# Pairing strands with an adhesin

The surface this binder covers is a row of β-strands on an adhesin from Actinomycetes. Their edges offer backbone hydrogen bonds, with valines, isoleucines and phenylalanines lying between them. Our 66-residue minibinder meets this surface with strands of its own.

The target sequence: MGWLTSATDGCQRAVRAVSAPAVIVSESPRNTDRTGPQAYGNPGSIAVTVRVAAGSRVEGKAAAADFRGTGRLGDVVFETAQGPIDLDAAASARLSVAAGDVTVGRLTGAAEISTAKGDIRITEAVRGAVVLRTQAGTISVGAAPGVSAVLNAGTAYGRVDNRLKNDGSAGLDIHATTQHGDIVAHSL

The starting binder: MNADATLTLRDSGSARLAVEPDDPDDDDRPATLDLFLEDGRVTATASAGVELEIRADDGEWRVVRR

This is the structural model for those sequences.
Amino acid sequence: MGWLTSATDGCQRAVRAVSAPAVIVSESPRNTDRTGPQAYGNPGSIAVTVRVAAGSRVEGKAAAADFRGTGRLGDVVFETAQGPIDLDAAASARLSVAAGDVTVGRLTGAAEISTAKGDIRITEAVRGAVVLRTQAGTISVGAAPGVSAVLNAGTAYGRVDNRLKNDGSAGLDIHATTQHGDIVAHSL
Amino acid sequence: MNADATLTLRDSGSARLAVEPDDPDDDDRPATLDLFLEDGRVTATASAGVELEIRADDGEWRVVRR
């Protein structure tokens, strides 16, 4: 049993760990400060972070949520109508967004990533079949150093800039499509 | 090593996560988290053993047992 309750100090930290099934309710007080300073006038939001072992498989679904993965995750499956989705690293990814950007830092295996309105960016892809689709946005993919890669790309209104190295033994196969936007692929 | 999965909700809505460690023991259960946000209230239902942190930008909150 590990119920932890911390005093609120300006919306900082609230709950750390639970050791038993729990229902946690957070209520925002009735705000009366609509006219408060707008230097940081973000709408109210609630962020919930789950600590996981590196390499964990994560599966999730939301109507509208930002999804942020820090550290090294395993297979990631996530679907939301509104994003963004931002992952530091994933072993594989199956990501679907209607509106929002999808960013993956390092992708070591296969992926299927789609958004309707937004950009898709993969900083470093290593191997496998990588399928990227948007309707309105730019697709950007980097191949890891020393990786031979092939790009099959198409855009109706934009440019394809393919600077991938390919020595005929491609272990990375990238298929990328957009309707309105550019597709950029390069070797790191 | 550890990693984090963070969901941020701004309006009414729901979200679910299921997490399975890469190297689970036989008795490790998938960790699940269900979130529901309505009218500035979030309800988080978490399975046992889930390590989580909840941050709210403009509110105070408390734990309520079922």
């Amino acid at each position: 049993m590990g119920w932890l309750t911390s005093a609120t100090d300006g919306c900082q930290r609230a709950v750390r760990a639970v050791s038993a099934p729990a229902v946690i309710v957070s209520e925002s007080p009735r705000n009366t400060d609509r006219t408060g300073p707008q230097a940081y006038g973000n709408p109210g939001s609630i962020a919930v972070t789950v600590r996981v072992a590196a390499g964990s498989r994560v599966e999730g679904k939301a109507a509208a949520a930002d999804f942020r993965g820090t550290g090294r995750l395993g297979d990631v499956v996530f679907e939301t109508a509104q994003g963004p989705i931002d992952l530091d690293a994933a072993a594989s990814a199956r990501l679907s967004v209607a509106a929002g950007d999808v960013t993956v830092g390092r992708l070591t295996g296969a992926a299927e990533i789609s958004t309707a309105k937004g950009d898709i960016r993969i900083t470093e892809a290593v191997r496998g079949a990588v399928v990227l689709r948007t309707q309105a946005g730019t697709i950007s993919v980097g191949a890891a150093p020393g990786v031979s890669a092939v790009l099959n790309a198409g855009t109706a209104y934009g440019r394809v800039d393919n600077r991938l190295k390919n020595d005929g033994s491609a272990g990375l196969d990238i298929h990328a499509t957009t309707q309105h936007g550019d597709i950029v692929a390069h070797s790191l | 090593m550890n990693a984090d999965a963070t969901l941020t909700l701004r309006d009414s809505g729901s979200a679910r996560l299921a997490v399975e460690p890469d190297d689970p023991d036989d008795d490790d259960r998938p960790a699940t988290l269900d979130l529901f946000l309505e009218d500035g209230r979030v309800t988080a239902t978490a399975s046992a053993g889930v390590e989580l942190e909840i941050r709210a930008d403009d509110g105070e909150w408390r734990v309520v047992r079922r």

Every structure and binding change here comes from computer prediction, with nothing measured in the lab.

## The fifth strand

The first candidate makes I54A and D58N. The binder's Ile54 pairs with target Ala14, backbone to backbone, and rests against Ile24 and Val48; its Asp58 only grazes the target. Predicted binding is about the same. Ala54 gives up that packing while Asn58 hydrogen-bonds to the backbone of target Asn42, so the effects may offset each other. The starting design stays.

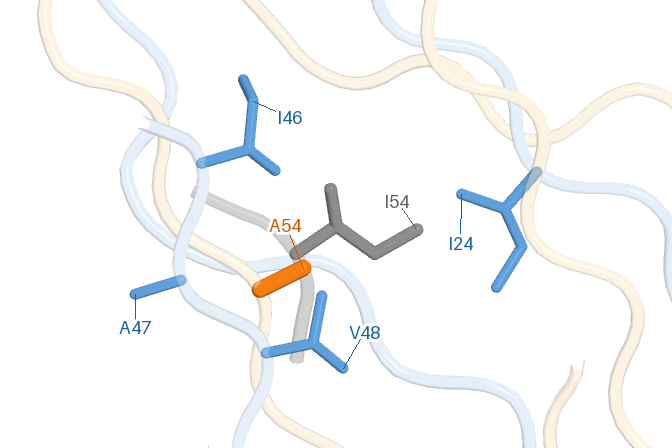
I54A near target Ile24, Ile46 and Val48, with the old side chain gray, the new one orange and target residues blue. The close-ups each come from a single predicted structure, whose polar contacts are dashed; only those that persist from model to model count as bonds in the text.

Next come A15E, E51Q and D57V, at positions touching target Ala62, Arg51 and Ser45, respectively. Again, no real change in binding is expected. The binder adopts a different pose, with Gln51 pairing with target Ile46 and Val48, perhaps because backbone bonds can form in several alignments. These substitutions are dropped.

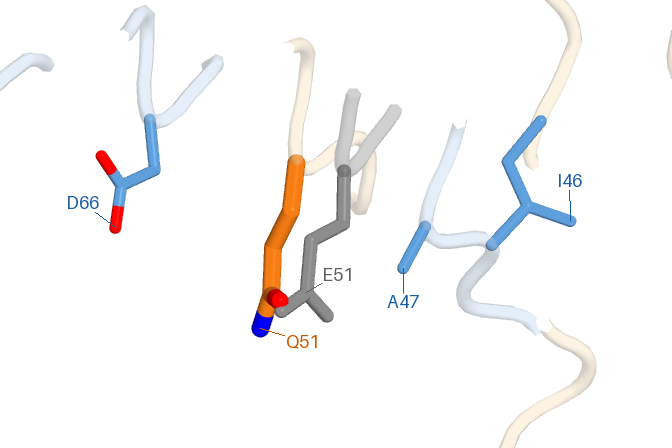
E51Q near target Ile46, Ala47 and Asp66, with the old binder laid onto the new pose.

E51D and L52A alter neighbors that pair with target Arg51 and Arg16. This candidate is expected to be a stronger binder and becomes the best design so far. Asp51 keeps its backbone bond and adds a salt bridge to target Arg16, while Ala52 pairs with target Ala17 and packs against Val50. Smaller side chains may let the strand sit closer, though neither is tested alone.

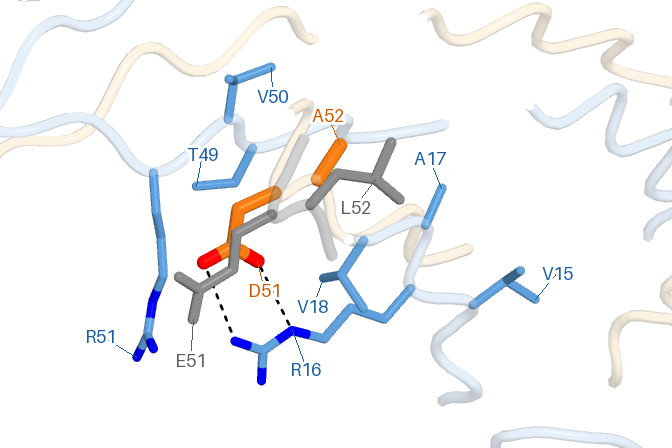
E51D and L52A among target Arg16, Ala17, Val50 and Arg51.

## The first strand and its surroundings

A5M, L7N, E20P and A56V arrive together. The binder's Ala5 and Leu7 both lean on target Phe67, Glu20 pairs with target Arg57, and Ala56 makes little contact. A much weaker binder is predicted. No reliable pose emerges, so the cause is uncertain, but asparagine is polar for such a greasy site and proline lacks the backbone NH used in strand pairing.

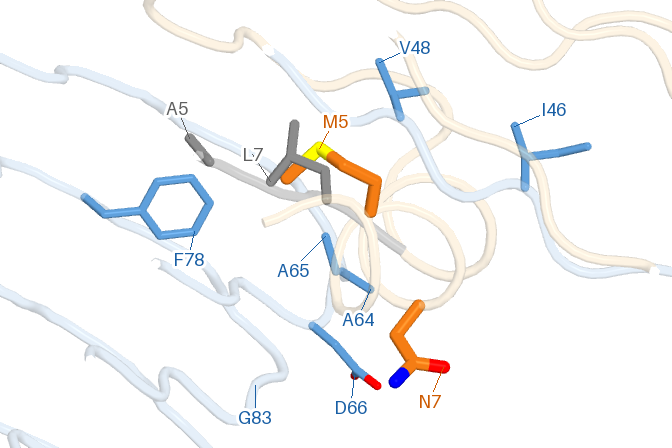
L7N and A5M near target Ile46, Val48 and Phe78, with the variant laid onto the earlier pose.

In D11M, A56D and V64R, the old Asp11 has no lasting contact and the other two only brush the target. We expect a stronger binder, and all three are carried forward. Met11 pairs with target Ile46 and packs against it and Ala65, while Asp56 and Arg64 remain peripheral. The first strand also slides two residues, so binder Ala5 now pairs with target Val52. A hydrophobic residue at 11 plausibly favors this alignment.

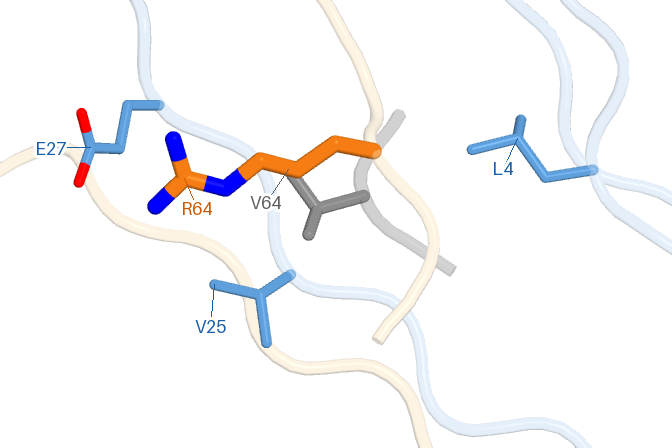
V64R near target Leu4, Val25 and Glu27, with the old binder laid onto the new pose.

The next candidate combines T8H, L37D and E53T. The binder's Thr8 and Glu53 pair with target Arg68 and Thr49, and its Leu37 covers target Gly44 through Ile46. It is expected to be a far weaker binder and is set aside. His8 adds packing on target Arg68, but Asp37 loses contact, the pose shifts, and backbone bonds to target Ser26 and Ser28 disappear. No single substitution can be blamed.

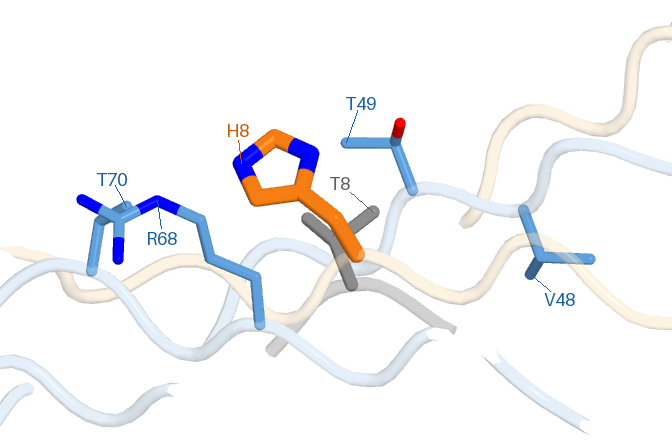
T8H beside target Thr49, Arg68 and Thr70.

T6S, R10A, M11L and A44Q change residues paired with target Thr70, Asp66, Ile46 and Ile24, in that order. The prediction is a much weaker binder. The first three keep their backbone bonds, but Leu11 no longer packs against target Ile46 and Gln44 loses contact as the pose moves. Branched leucine may fit less well than flexible methionine.

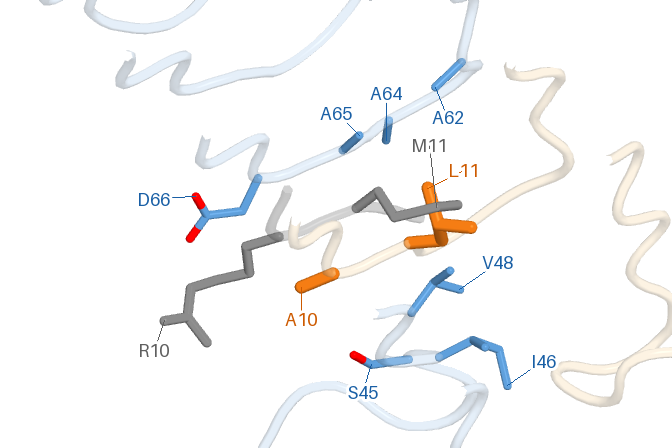
M11L and R10A near target Ile46, Ala65 and Asp66.

Now consider A3E with L7W. The binder's Ala3 skims target Ala53, while its Leu7 nestles among target Val52, Val58, Phe67 and Leu73. Much weaker binding is expected, despite a new salt bridge from Glu3 to target Arg72. Trp7 reaches target Phe78 as binder Leu17 loses it, suggesting that the large ring crowds the core.

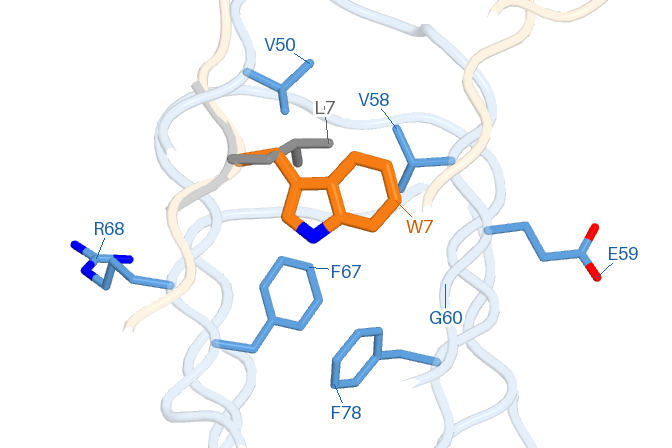
L7W among target Val58, Phe67 and Phe78.

## The rim and the core beside it

Of M1Q, L37S and G59E, only the second replaces a residue in steady contact, on target Gly44 through Ile46. The candidate should bind about as well as the best design so far, by prediction, and is not kept. Ser37 still touches target Ile46 and hydrogen-bonds to the Gly44 backbone, so a small polar residue seems tolerable here.

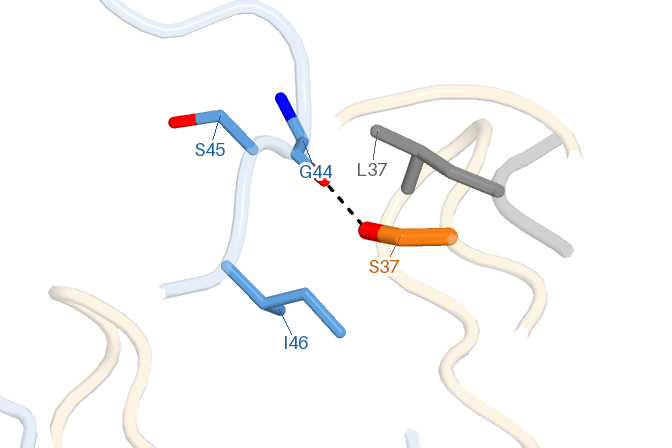
L37S beside target Gly44, Ser45 and Ile46.

G49E, E60Q and R65Y replace residues that only skirt the target, near its Ala17, Gly10 and Trp3. Expected binding holds level, and the best design so far stands. Glu49 gains packing on target Ala17 and Val18, but the other two stay marginal, probably too far out to matter.

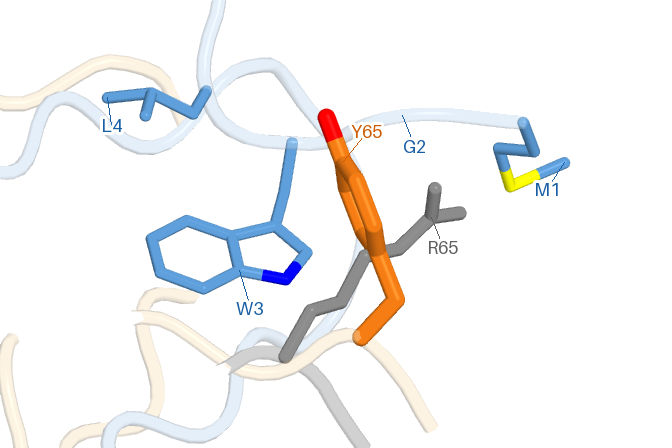
R65Y near target Trp3 and Leu4.

M11L returns, now with V50W. The binder's Met11 sits against target Ile46 and Ala65, and its Val50 lightly touches target Ala17 and Val18. This is expected to be a much weaker binder. Leu11 loses both packing contacts, Trp50 finds no partner, and the pose shifts. Two large drops now cast suspicion on M11L, although it never appears alone.

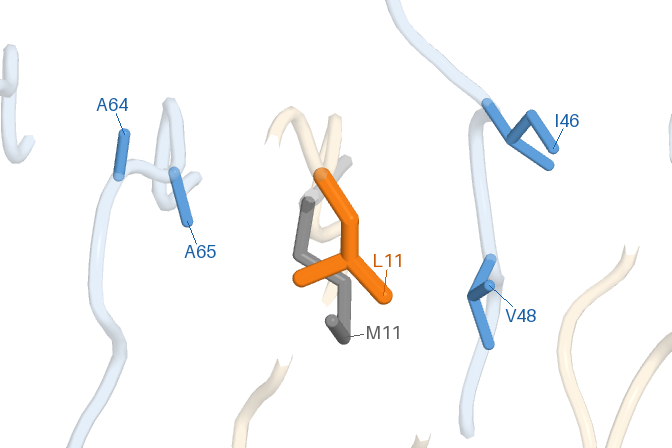
M11L near target Ile46, Val48 and Ala65.

A5N, R16M, A46L and R55S alter residues paired with target Val52, Lys61, Ala22 and Ala47; binder Ala5 also rests on target Gly71. Modelled binding is far weaker. Asn5 gains contacts, including a hydrogen bond to the backbone of target Arg72, but Leu46 loses its pairing and binder Asp51 loses a salt bridge to target Arg51. Larger side chains may be straining tight sites.

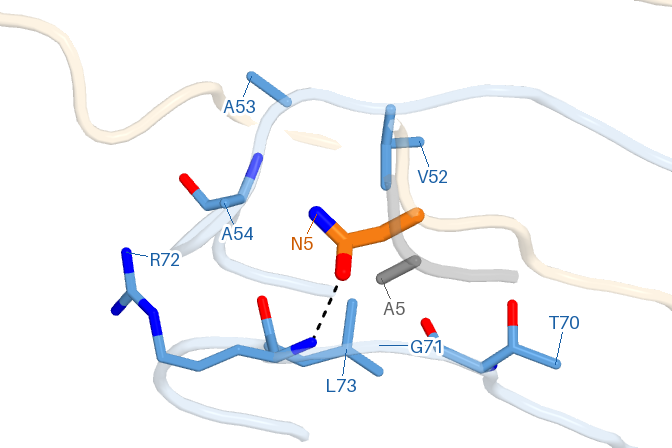
A5N among target Val52, Gly71 and Arg72.

## Around target Thr49 and Thr70

T8H and E53T reappear, this time with D26E and A44F. The binder's Thr8, Glu53 and Ala44 pair with target Arg68, Thr49 and Ile24, while its Asp26 is free. A stronger binder is expected, making this the best design so far. His8 packs on target Arg68, Thr53 hydrogen-bonds to target Arg51, and Met11 reaches target Val48. Phe44 makes only light contact, and the fourth strand loses its backbone pairing as the pose shifts. Closer packing elsewhere may compensate, but the contacts do not fully explain the gain.

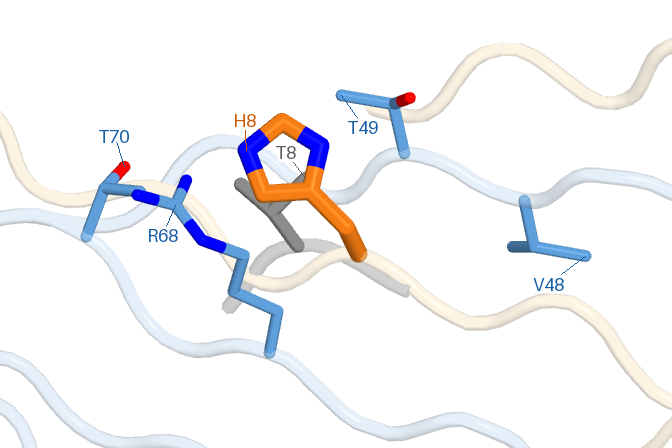
T8H near target Val48, Thr49, Arg68 and Thr70.

L7V and E20Y change the leucine in the target's hydrophobic pocket and the glutamate paired with target Arg57. Little difference in binding is predicted, so neither is kept. Val7 retains target Val58 and Phe67 but loses other packing, while Tyr20 lies against target Arg57 and Glu59. The pocket appears to accept a smaller aliphatic residue, possibly with the tyrosine's help.

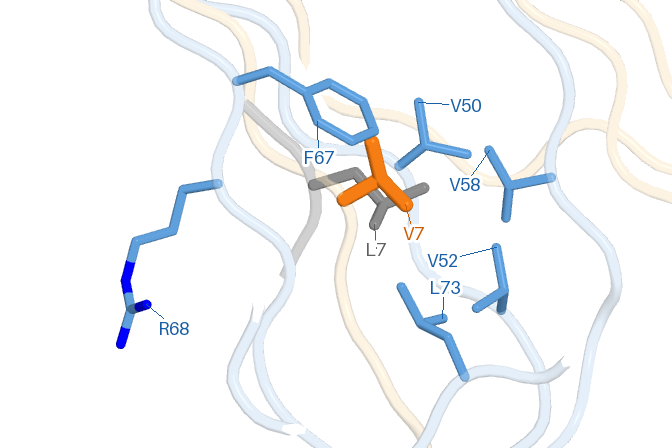
L7V among target Val50, Val58, Phe67 and Leu73.

Then come M1H, T6N and L37D. The binder's Met1 is free, its Thr6 pairs with target Thr70, and its Leu37 covers target Gly44 through Ile46. This combination is expected to be a stronger binder and is carried forward. Asn6 keeps the pairing, Asp37 stays against target Gly44 and Ile46, and in the shifted pose His8 hydrogen-bonds to target Thr49, which may help. All of T8H, L37D and E53T, previously rejected as a group, are now included, so their effect seems to depend on context.

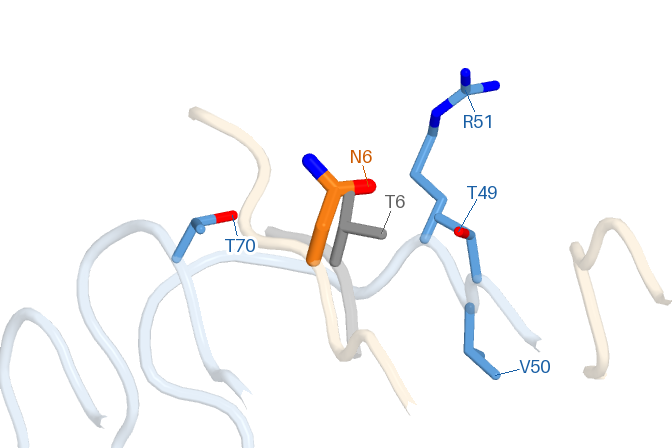
T6N near target Thr49, Arg51 and Thr70.

A48L and V63I enlarge residues that just brush the target's Ser19 through Val23. The expected result is a far weaker binder. Both still make only light contact, but the pose shifts, and binder Asp37 and Val42 come away from target Ile46. The added bulk may disturb how the binder sits.

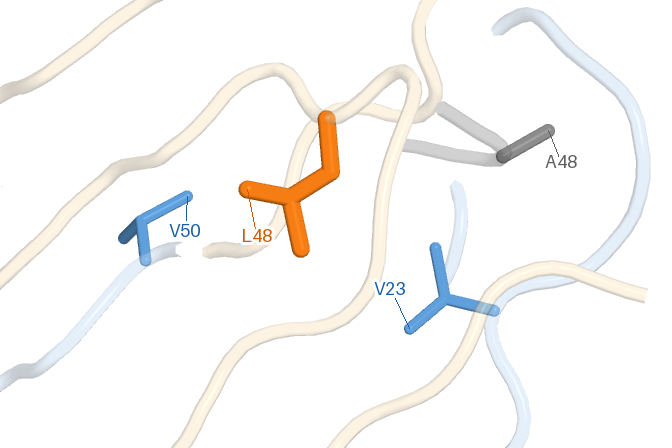
A48L near target Val23 and Val50, with the old binder laid onto the new pose.

## The whole interface

The overall best is the candidate that added M1H, T6N and L37D. It has a confidently modelled interface and is expected to be a much stronger binder than the starting design.

Its sequence: HNADANLHLRMSGSARLAVEPDDPDEDDRPATLDLFDEDGRVTFTASAGVDATIRDDDGEWRVRRR

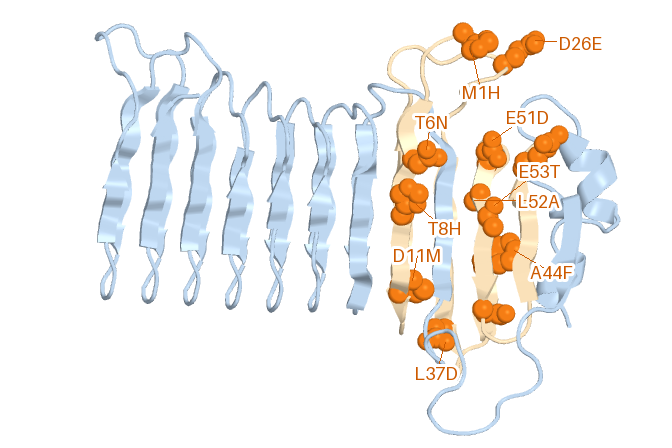
The final complex, with the target pale blue, the binder pale orange and side chains that differ from the start as orange spheres.

The predictions favor a binder that completes this target's sheets. Binder positions 5 to 12 pair with two target strands, while 14 to 20, 51 to 55 and 60 to 64 add further backbone bonds.

Inward-facing side chains should be hydrophobic and moderate in size: leucine or valine at 7 against target Val58 and Phe67, leucines at 9 and 17 against Phe78, methionine at 11 against Ile46, and alanines at 5 and 52. Polar residues suit the outer face, with histidine at 8 near target Thr49 and Thr70, and aspartates at 51 for target Arg51 and at 57 and 58 for Arg34.

Since substitutions came in groups, the warnings are tentative. The predictions disfavor tryptophan or asparagine at 7, leucine at 11, proline in a paired strand, and added bulk at 5, 46, 48 or 50.